# A minibinder for a Streptomyces GIY-YIG nuclease family protein

Target sequence: MTAVVYVLSHPEFRAVKIGFAATKSNRLEELGRRGWHPYRTLIVATPELAREMEQAALFEIRYRRFVPHFLTSAEVRHGWTETFSLGLITAREVWDIVCWQAAMTYFAPHVTGPPDGRRRNGGTPPRRVRGETLPYSRMARTQARLERIAPWKKD

Starting binder sequence: GEEEIIEKLKSLKEKLSNVKSEEEFEEVMDNIFQALIIVFDFSVAQGKSPSEEIRQLLVEIYPIVKEKMKLYSSEDAKLVLFAIKSLLSQ

All structures and binding effects described here are inferred by computation, not measured.

## Helix 2 and its surroundings

Might changing the binder's phenylalanine 33 to tryptophan and phenylalanine 40 to tyrosine make it bind more poorly? Yes, poorer binding is expected, so the starting design remains the baseline, the best design so far.

Both helix 2 positions keep their target partners: Cys99, Ala102, Ala103 and Phe107 for position 33, and Tyr106 and Phe107 for position 40. However, the binder shifts, perhaps to accommodate the larger side chains. Its Asp30 loses a salt bridge to target Arg92, and its Leu79 leaves target Ala103.

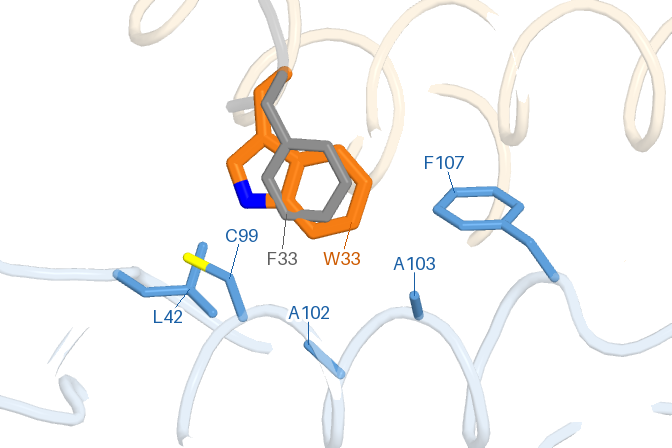
Phenylalanine 33 to tryptophan, with the old side chain gray, the new one orange, and target residues including Cys99, Ala103 and Phe107 blue. The close-ups each come from a single predicted structure, whose polar contacts are dashed; a bond that most other predictions lack is treated as absent in the text.

If the binder differed from the baseline only by glutamate 24 to glutamine and aspartate 41 to methionine, would binding remain the same? No, it is predicted to decrease.

Binder Glu24 has no lasting target contact, while Asp41 rests against target Met139, making position 41 the likelier cause. The variant cannot be placed reliably on the target, so its new contacts are unknown.

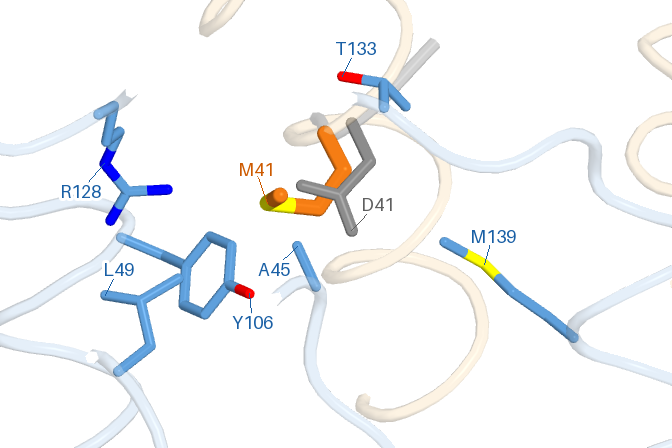
Aspartate 41 to methionine, overlaid on the baseline pose near target Ala45, Tyr106 and Met139.

What is the effect on affinity of changing the binder's aspartate 30 to alanine and glutamine 34 to leucine? Predicted affinity falls sharply.

Binder Asp30 forms salt bridges with target Arg40 and Arg92 and a hydrogen bond with Trp95. Binder Gln34 hydrogen-bonds to the backbone of target Thr41 and lies against Leu42. Neither new side chain can make those polar interactions, and no convincing complex emerges. This step cannot tell which loss matters more.

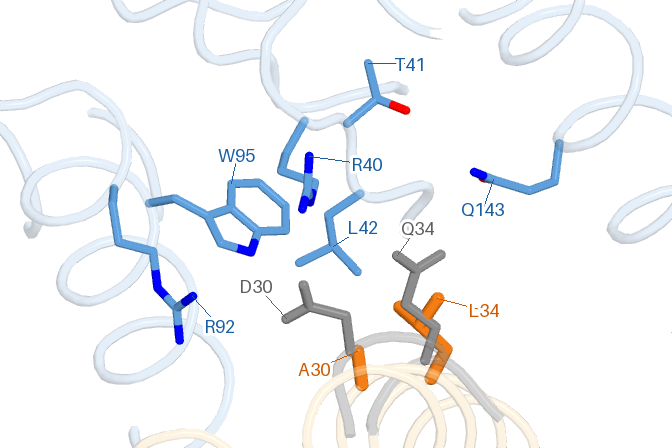
Aspartate 30 to alanine and glutamine 34 to leucine, with target Arg40, Thr41, Leu42, Arg92 and Trp95.

Does changing the binder's alanine 83 to leucine and leucine 87 to isoleucine weaken or strengthen the association? It is predicted to weaken it greatly.

Both original residues sit on helix 4 against target Phe107, and the variant has no dependable binding position. The replacements remain hydrophobic, which suggests a problem of shape: extra bulk at 83, branching near the backbone at 87, or both.

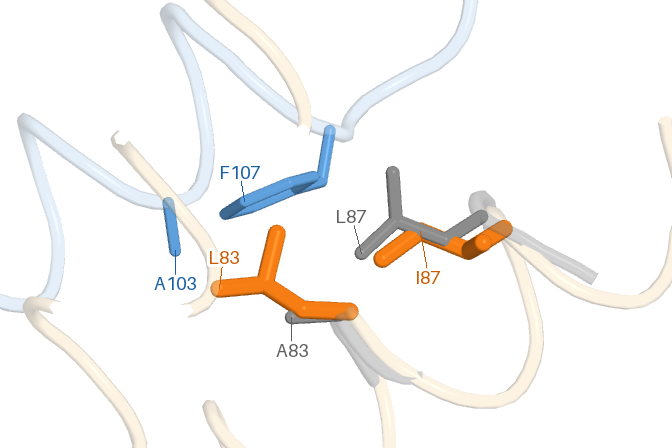
Alanine 83 to leucine and leucine 87 to isoleucine, overlaid on the baseline pose near target Ala103 and Phe107.

Might a binder with glycine 1 to tyrosine and isoleucine 37 to glutamine bind more poorly? Yes, much poorer binding is expected.

The binder's terminal Gly1 only grazes target Tyr136, whereas its Ile37, on helix 2, nestles among target Leu42, Tyr106 and Phe107. Putting a polar amide into that hydrophobic cluster is the more plausible cause, although the variant's placement is too uncertain to check.

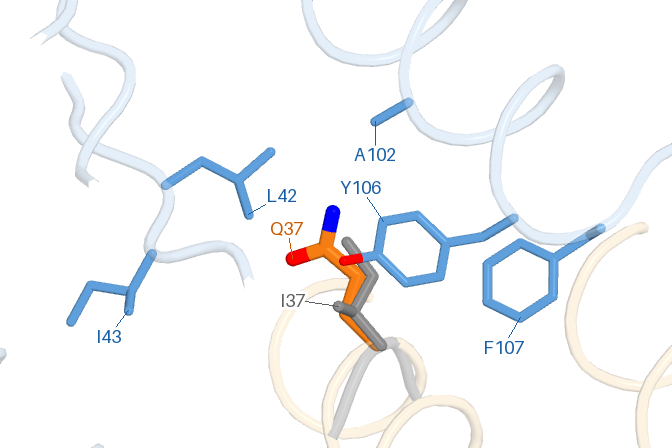
Isoleucine 37 to glutamine, overlaid on the baseline pose near target Leu42, Tyr106 and Phe107.

If phenylalanine 33 to methionine and glutamine 34 to serine were the binder's only changes, would binding stay the same? No, it should decrease steeply in this prediction.

Binder Phe33 spreads its ring over target Cys99, Ala102, Ala103 and Phe107, a surface that flexible methionine may cover less well. Serine is probably too short to reach the target backbone as glutamine does. No clear bound arrangement results, and either replacement could be responsible.

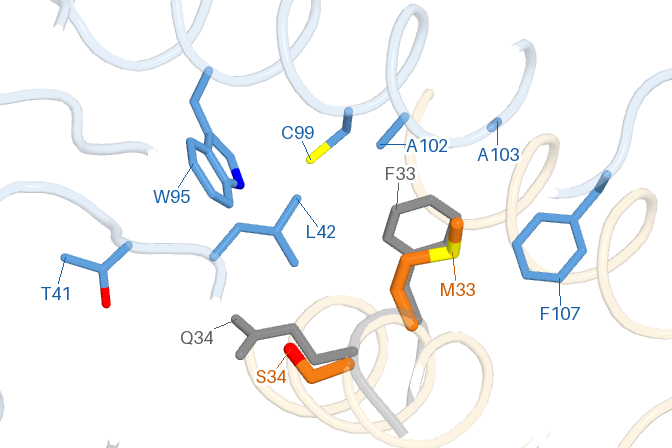
Phenylalanine 33 to methionine and glutamine 34 to serine, overlaid on the baseline pose near target Thr41, Cys99 and Phe107.

How does affinity respond to changing the binder's glutamate 24 to glutamine and aspartate 41 to glutamate? Computed affinity decreases.

Glutamate keeps the negative charge beside target Met139 but adds length, and again the complex is poorly defined. Charge alone may not be enough at 41. However, both variants tried there so far also carry Gln24, so an indirect effect from that position remains possible.

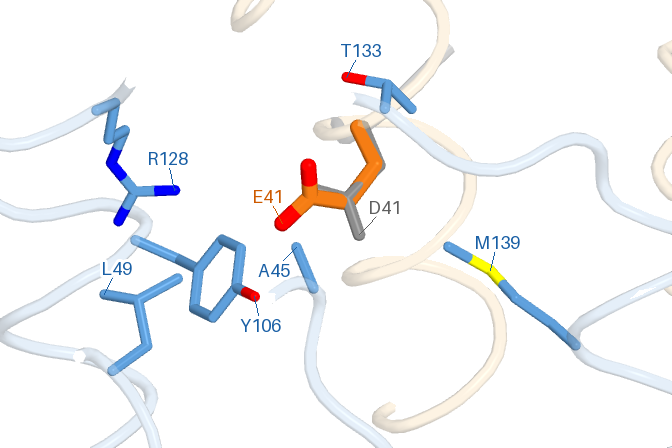
Aspartate 41 to glutamate, overlaid on the baseline pose near target Ala45, Tyr106 and Met139.

Do leucine 36 to proline and aspartate 41 to glycine loosen or tighten the binder's hold? They are expected to loosen it severely.

Binder Leu36 merely brushes target Phe107, and glycine removes the side chain that meets target Met139. Proline interrupts helical hydrogen bonding and glycine adds flexibility, so damage to helix 2 itself may explain why no reliable pose appears.

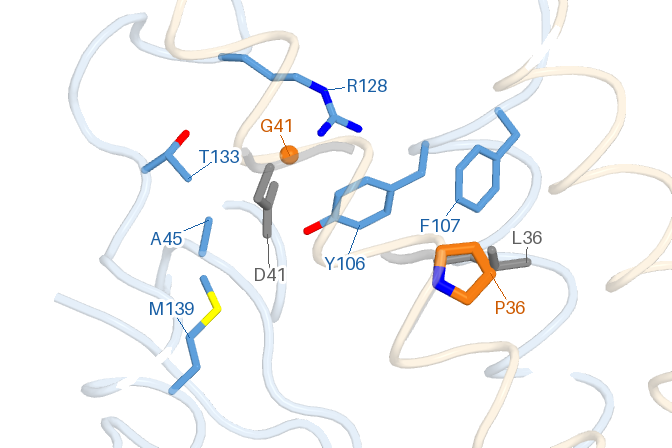
Leucine 36 to proline and aspartate 41 to glycine, overlaid on the baseline pose near target Tyr106, Phe107 and Met139.

## Helix 4 and the target helix it faces

Might changing the binder's glutamate 75 to phenylalanine give poorer binding? No; it is predicted to bind better, and this variant becomes the baseline.

Binder Glu75 lies against target Asp96, one acid beside another. Phenylalanine keeps that contact without the charge and also reaches target Trp100. The pose adjusts, bringing binder Phe82 against target Leu146. Added aromatic packing and reduced repulsion probably both help.

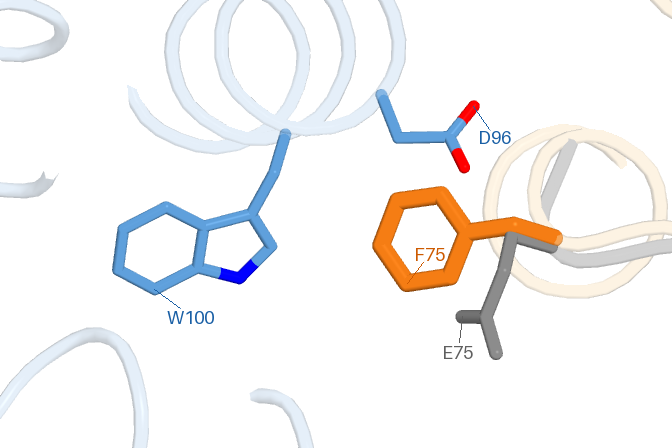
Glutamate 75 to phenylalanine beside target Asp96 and Trp100, with the old binder overlaid on the new pose.

If this baseline gained only leucine 36 to phenylalanine and leucine 79 to valine, would binding be unchanged? No, a large decrease is predicted.

Binder position 36 still hardly reaches target Phe107. Binder Leu79 spans target Cys99, Trp100 and Ala103, but the shorter valine retains only Trp100. That lost packing is the likelier cause, and a new contact between binder Lys78 and target Pro151 in the shifted pose does not make up the difference.

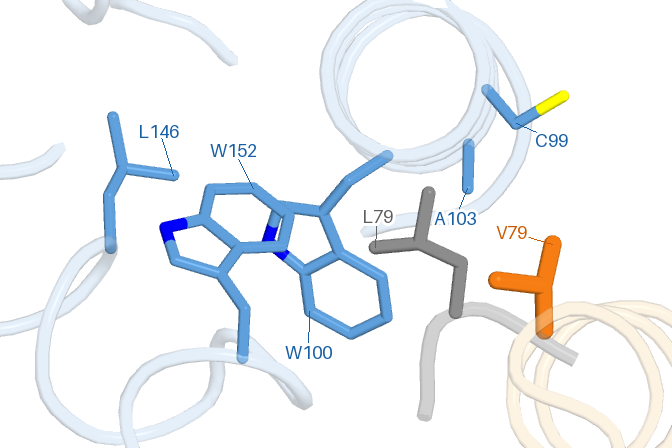
Leucine 79 to valine, with target Cys99, Trp100 and Ala103.

## Helices 2 and 4 across the target's strand and helix

What happens to affinity on changing the binder's isoleucine 38 to phenylalanine and serine 49 to proline? Predicted affinity rises greatly, and both replacements join the baseline.

Binder Ile38, which meets target Met139 in the starting design, has no steady partner going into this step. Phenylalanine reaches Ile43 on the target's strand. Binder Gln34 now also touches that residue and hydrogen-bonds to its backbone, while binder Phe33 gains target Leu42. Closer engagement of the strand plausibly explains the gain. Loop position 49 has no stable contact before or after, but proline could contribute by stiffening the loop.

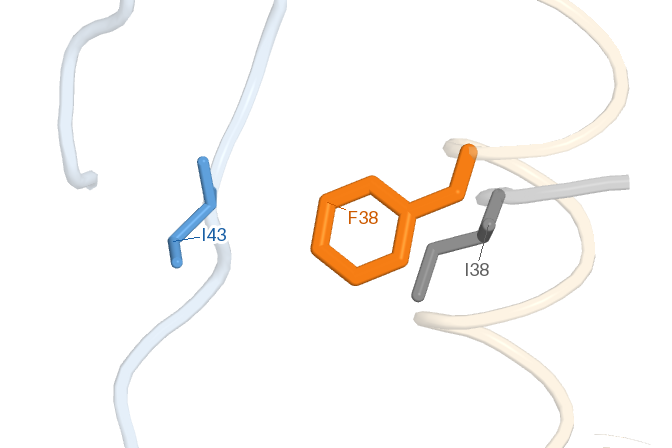
Isoleucine 38 to phenylalanine, with target Ile43.

Does changing the binder's aspartate 41 to leucine and phenylalanine 75 to glutamine weaken or strengthen the association? The modelled association is far weaker.

In the current baseline, binder Asp41 sits against target Ala45 and Tyr106 and hydrogen-bonds to the tyrosine. Binder Phe75 contacts target Asp96, Trp100, Ala150 and Trp152. Leucine cannot form that bond, and glutamine gives up the aromatic surface. Both losses may count, but the variant yields no trustworthy pose to inspect.

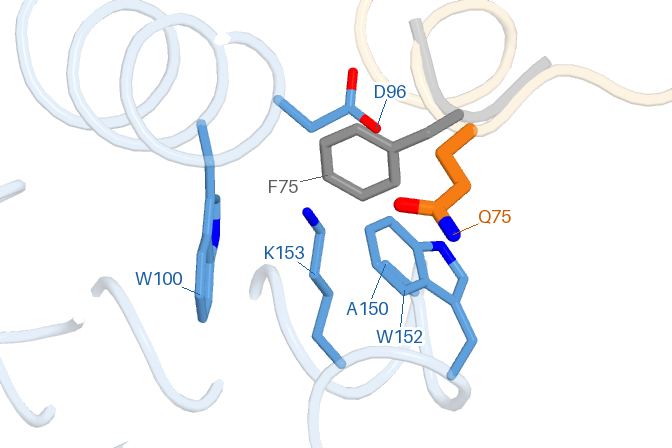
Phenylalanine 75 to glutamine, overlaid on the baseline pose near target Asp96, Trp100, Ala150 and Trp152.

Might a binder with aspartate 30 to serine bind more poorly? No; predicted binding is similar, and the baseline keeps aspartate.

Serine gives up the salt bridges to target Arg40 and Arg92, and binder Asp76 loses touch with target Cys99. The bridges seem to add little here, perhaps because water competes for the charges. This hints that Gln34 is the costlier loss in the earlier step that replaces both 30 and 34, although the baseline and replacement differ.

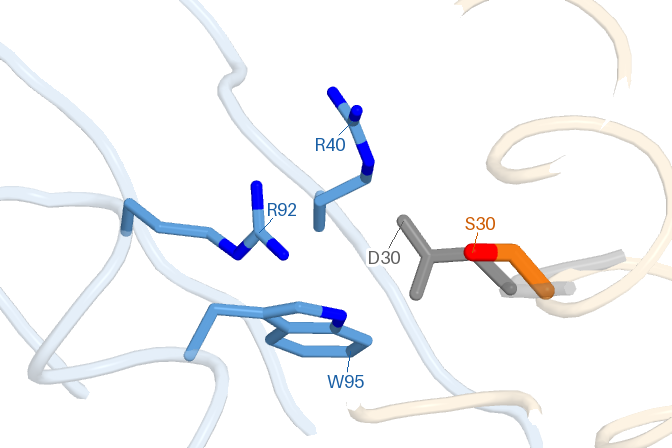
Aspartate 30 to serine, with target Arg40, Arg92 and Trp95.

If the binder's only changes were phenylalanine 40 to tryptophan and aspartate 41 to leucine, would binding hold steady? No, it is expected to drop sharply.

Binder Trp40 stays on target Tyr106 and Phe107, adding a hydrogen bond to the Tyr106 backbone. Binder Leu41 touches target Tyr106 and Leu146 but loses aspartate's hydrogen bond and its contact with Ala45. As the binder moves, its Phe33 leaves target Leu42 and its Gln34 releases target Ile43. Losing these strand contacts appears to outweigh the local gains.

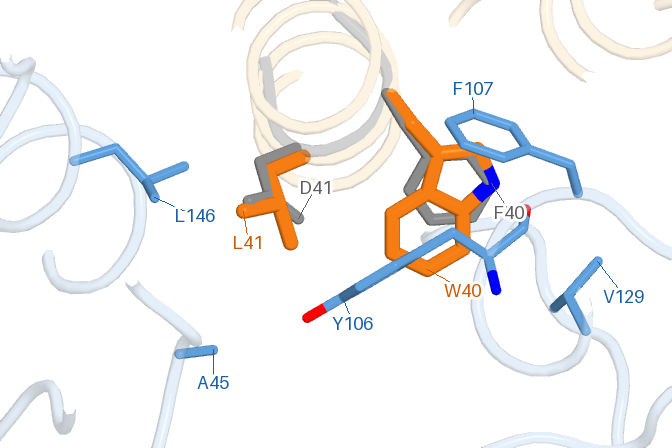
Phenylalanine 40 to tryptophan and aspartate 41 to leucine near target Tyr106, Phe107 and Leu146, with the old binder overlaid on the new pose.

How is affinity affected by changing the binder's phenylalanine 40 to methionine and aspartate 76 to valine? Computed affinity increases, and both replacements enter the baseline.

Methionine preserves the packing against target Tyr106 and Phe107. On helix 4, binder Asp76 has a salt bridge to target Arg92 but also lies near the like charge of target Asp96. Valine drops both interactions and keeps the contact with target Cys99. Relief of repulsion may help, as may a more adaptable side chain at 40; this step does not separate them.

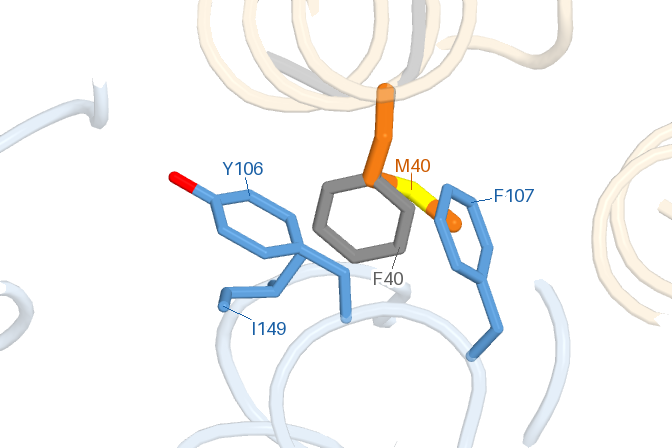
Phenylalanine 40 to methionine near target Tyr106, Phe107 and Ile149, with the old binder overlaid on the new pose.

## The binder's loops and helix 4

Do lysine 48 to tryptophan and leucine 79 to isoleucine weaken or strengthen the binder's association with the target? They are predicted to do neither, so the baseline stands.

Binder Lys48, in a loop, skims target Trp152, and tryptophan finds no lasting partner. The pose shifts, with binder Ile79 holding target Cys99 and Trp100 but not Ala103. Isoleucine thus preserves more of leucine's packing than valine does, which may explain why it is tolerated.

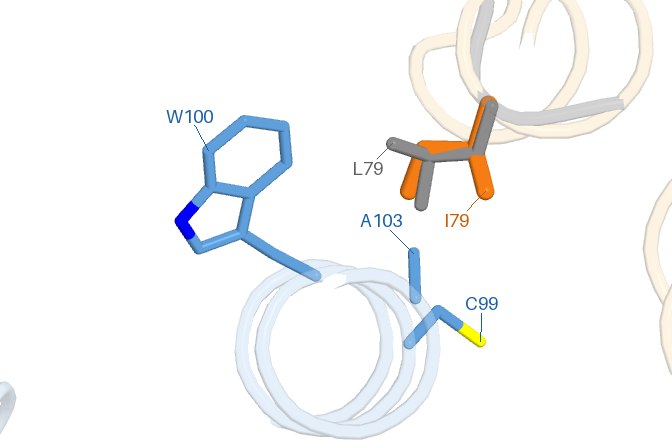
Leucine 79 to isoleucine near target Cys99, Trp100 and Ala103, with the old binder overlaid on the new pose.

Might changing the binder's glutamine 90 to methionine impair binding? No; similar binding is expected, and the replacement is not kept.

The binder's terminal Gln90 hydrogen-bonds to target Trp152 and leans on Lys153, whereas methionine makes no consistent contact. The pose also moves, separating binder Phe33 from target Phe107. The contacts do not explain why these losses cost so little.

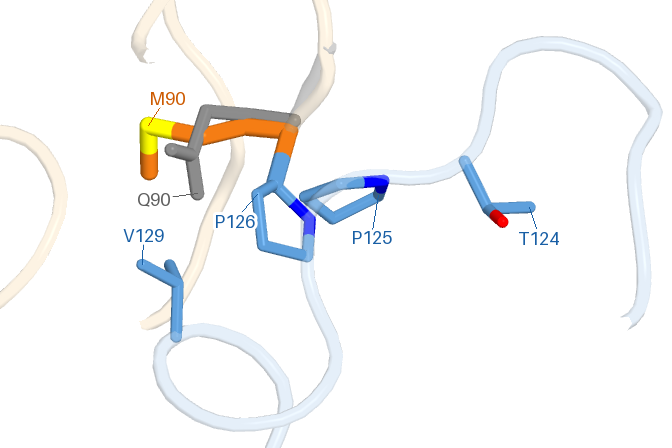
Glutamine 90 to methionine near target Thr124, Pro125, Pro126 and Val129, with the old binder overlaid on the new pose.

If phenylalanine 82 to tryptophan and glutamine 90 to isoleucine were the only differences from the baseline, would binding remain the same? Yes, it is predicted to stay about the same, and neither is carried forward.

Binder Trp82 keeps phenylalanine's contacts with target Phe107, Ala108 and Val111, adds His110, and hydrogen-bonds to the backbone of Phe107 and Ala108. Binder Ile90 rests on target Trp152 and Lys153 without glutamine's hydrogen bond. The gains and losses may cancel, or each may be small.

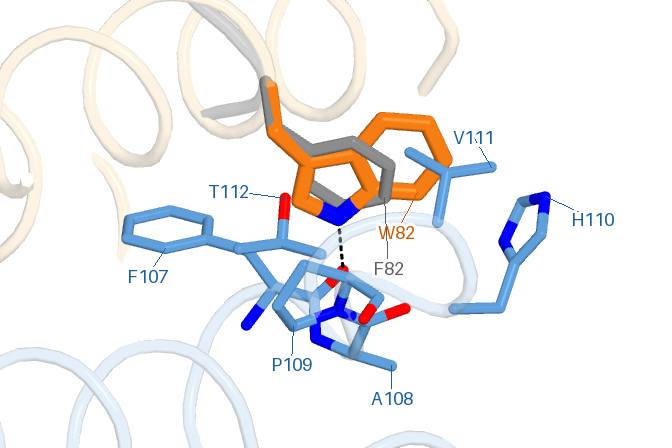
Phenylalanine 82 to tryptophan, with target Phe107, Ala108, His110 and Val111.

## The whole interface

The best design overall carries isoleucine 38 to phenylalanine, phenylalanine 40 to methionine, serine 49 to proline, glutamate 75 to phenylalanine and aspartate 76 to valine. It is predicted to bind far better than the start, and its interface is modelled with confidence.

Final binder sequence: GEEEIIEKLKSLKEKLSNVKSEEEFEEVMDNIFQALIFVMDFSVAQGKPPSEEIRQLLVEIYPIVKEKMKLYSSFVAKLVLFAIKSLLSQ

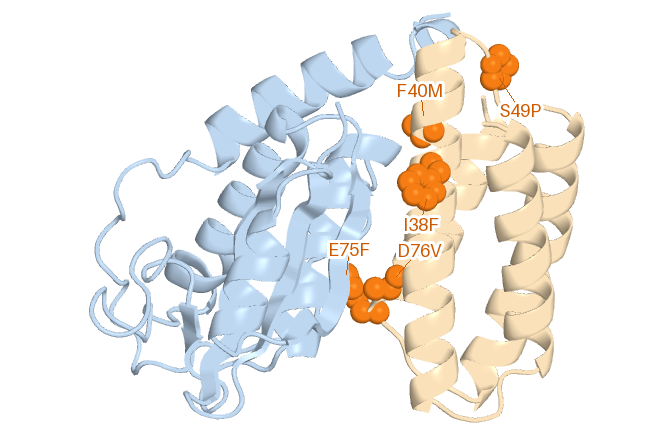
The final complex, with the target pale blue, the binder pale orange, and side chains that differ from the start as orange spheres.

The predictions favor a closely fitted hydrophobic face over the target helix from Cys99 to Phe107. The binder supplies Phe33, Ile37 and methionine or phenylalanine at 40 from helix 2. Helix 4 adds leucine or isoleucine at 79, an aromatic ring at 82, a small Ala83 and Leu87. Near target Asp96 and Trp100, the favored binder has phenylalanine at 75 and, tested only alongside Met40, valine at 76.

Along the target's strand, the predictions favor binder Gln34 for its backbone hydrogen bond and Phe38, tested only with Pro49, for packing against target Ile43. They also favor keeping binder Asp41, which hydrogen-bonds to target Tyr106: every variant replacing it fares worse, though each carries another change. Binder positions 30 and 90 are more forgiving.

Judging from paired replacements, the predictions disfavor a polar residue at binder position 37, valine at 79, extra bulk at 33, 40 or 83, and proline or glycine within helix 2.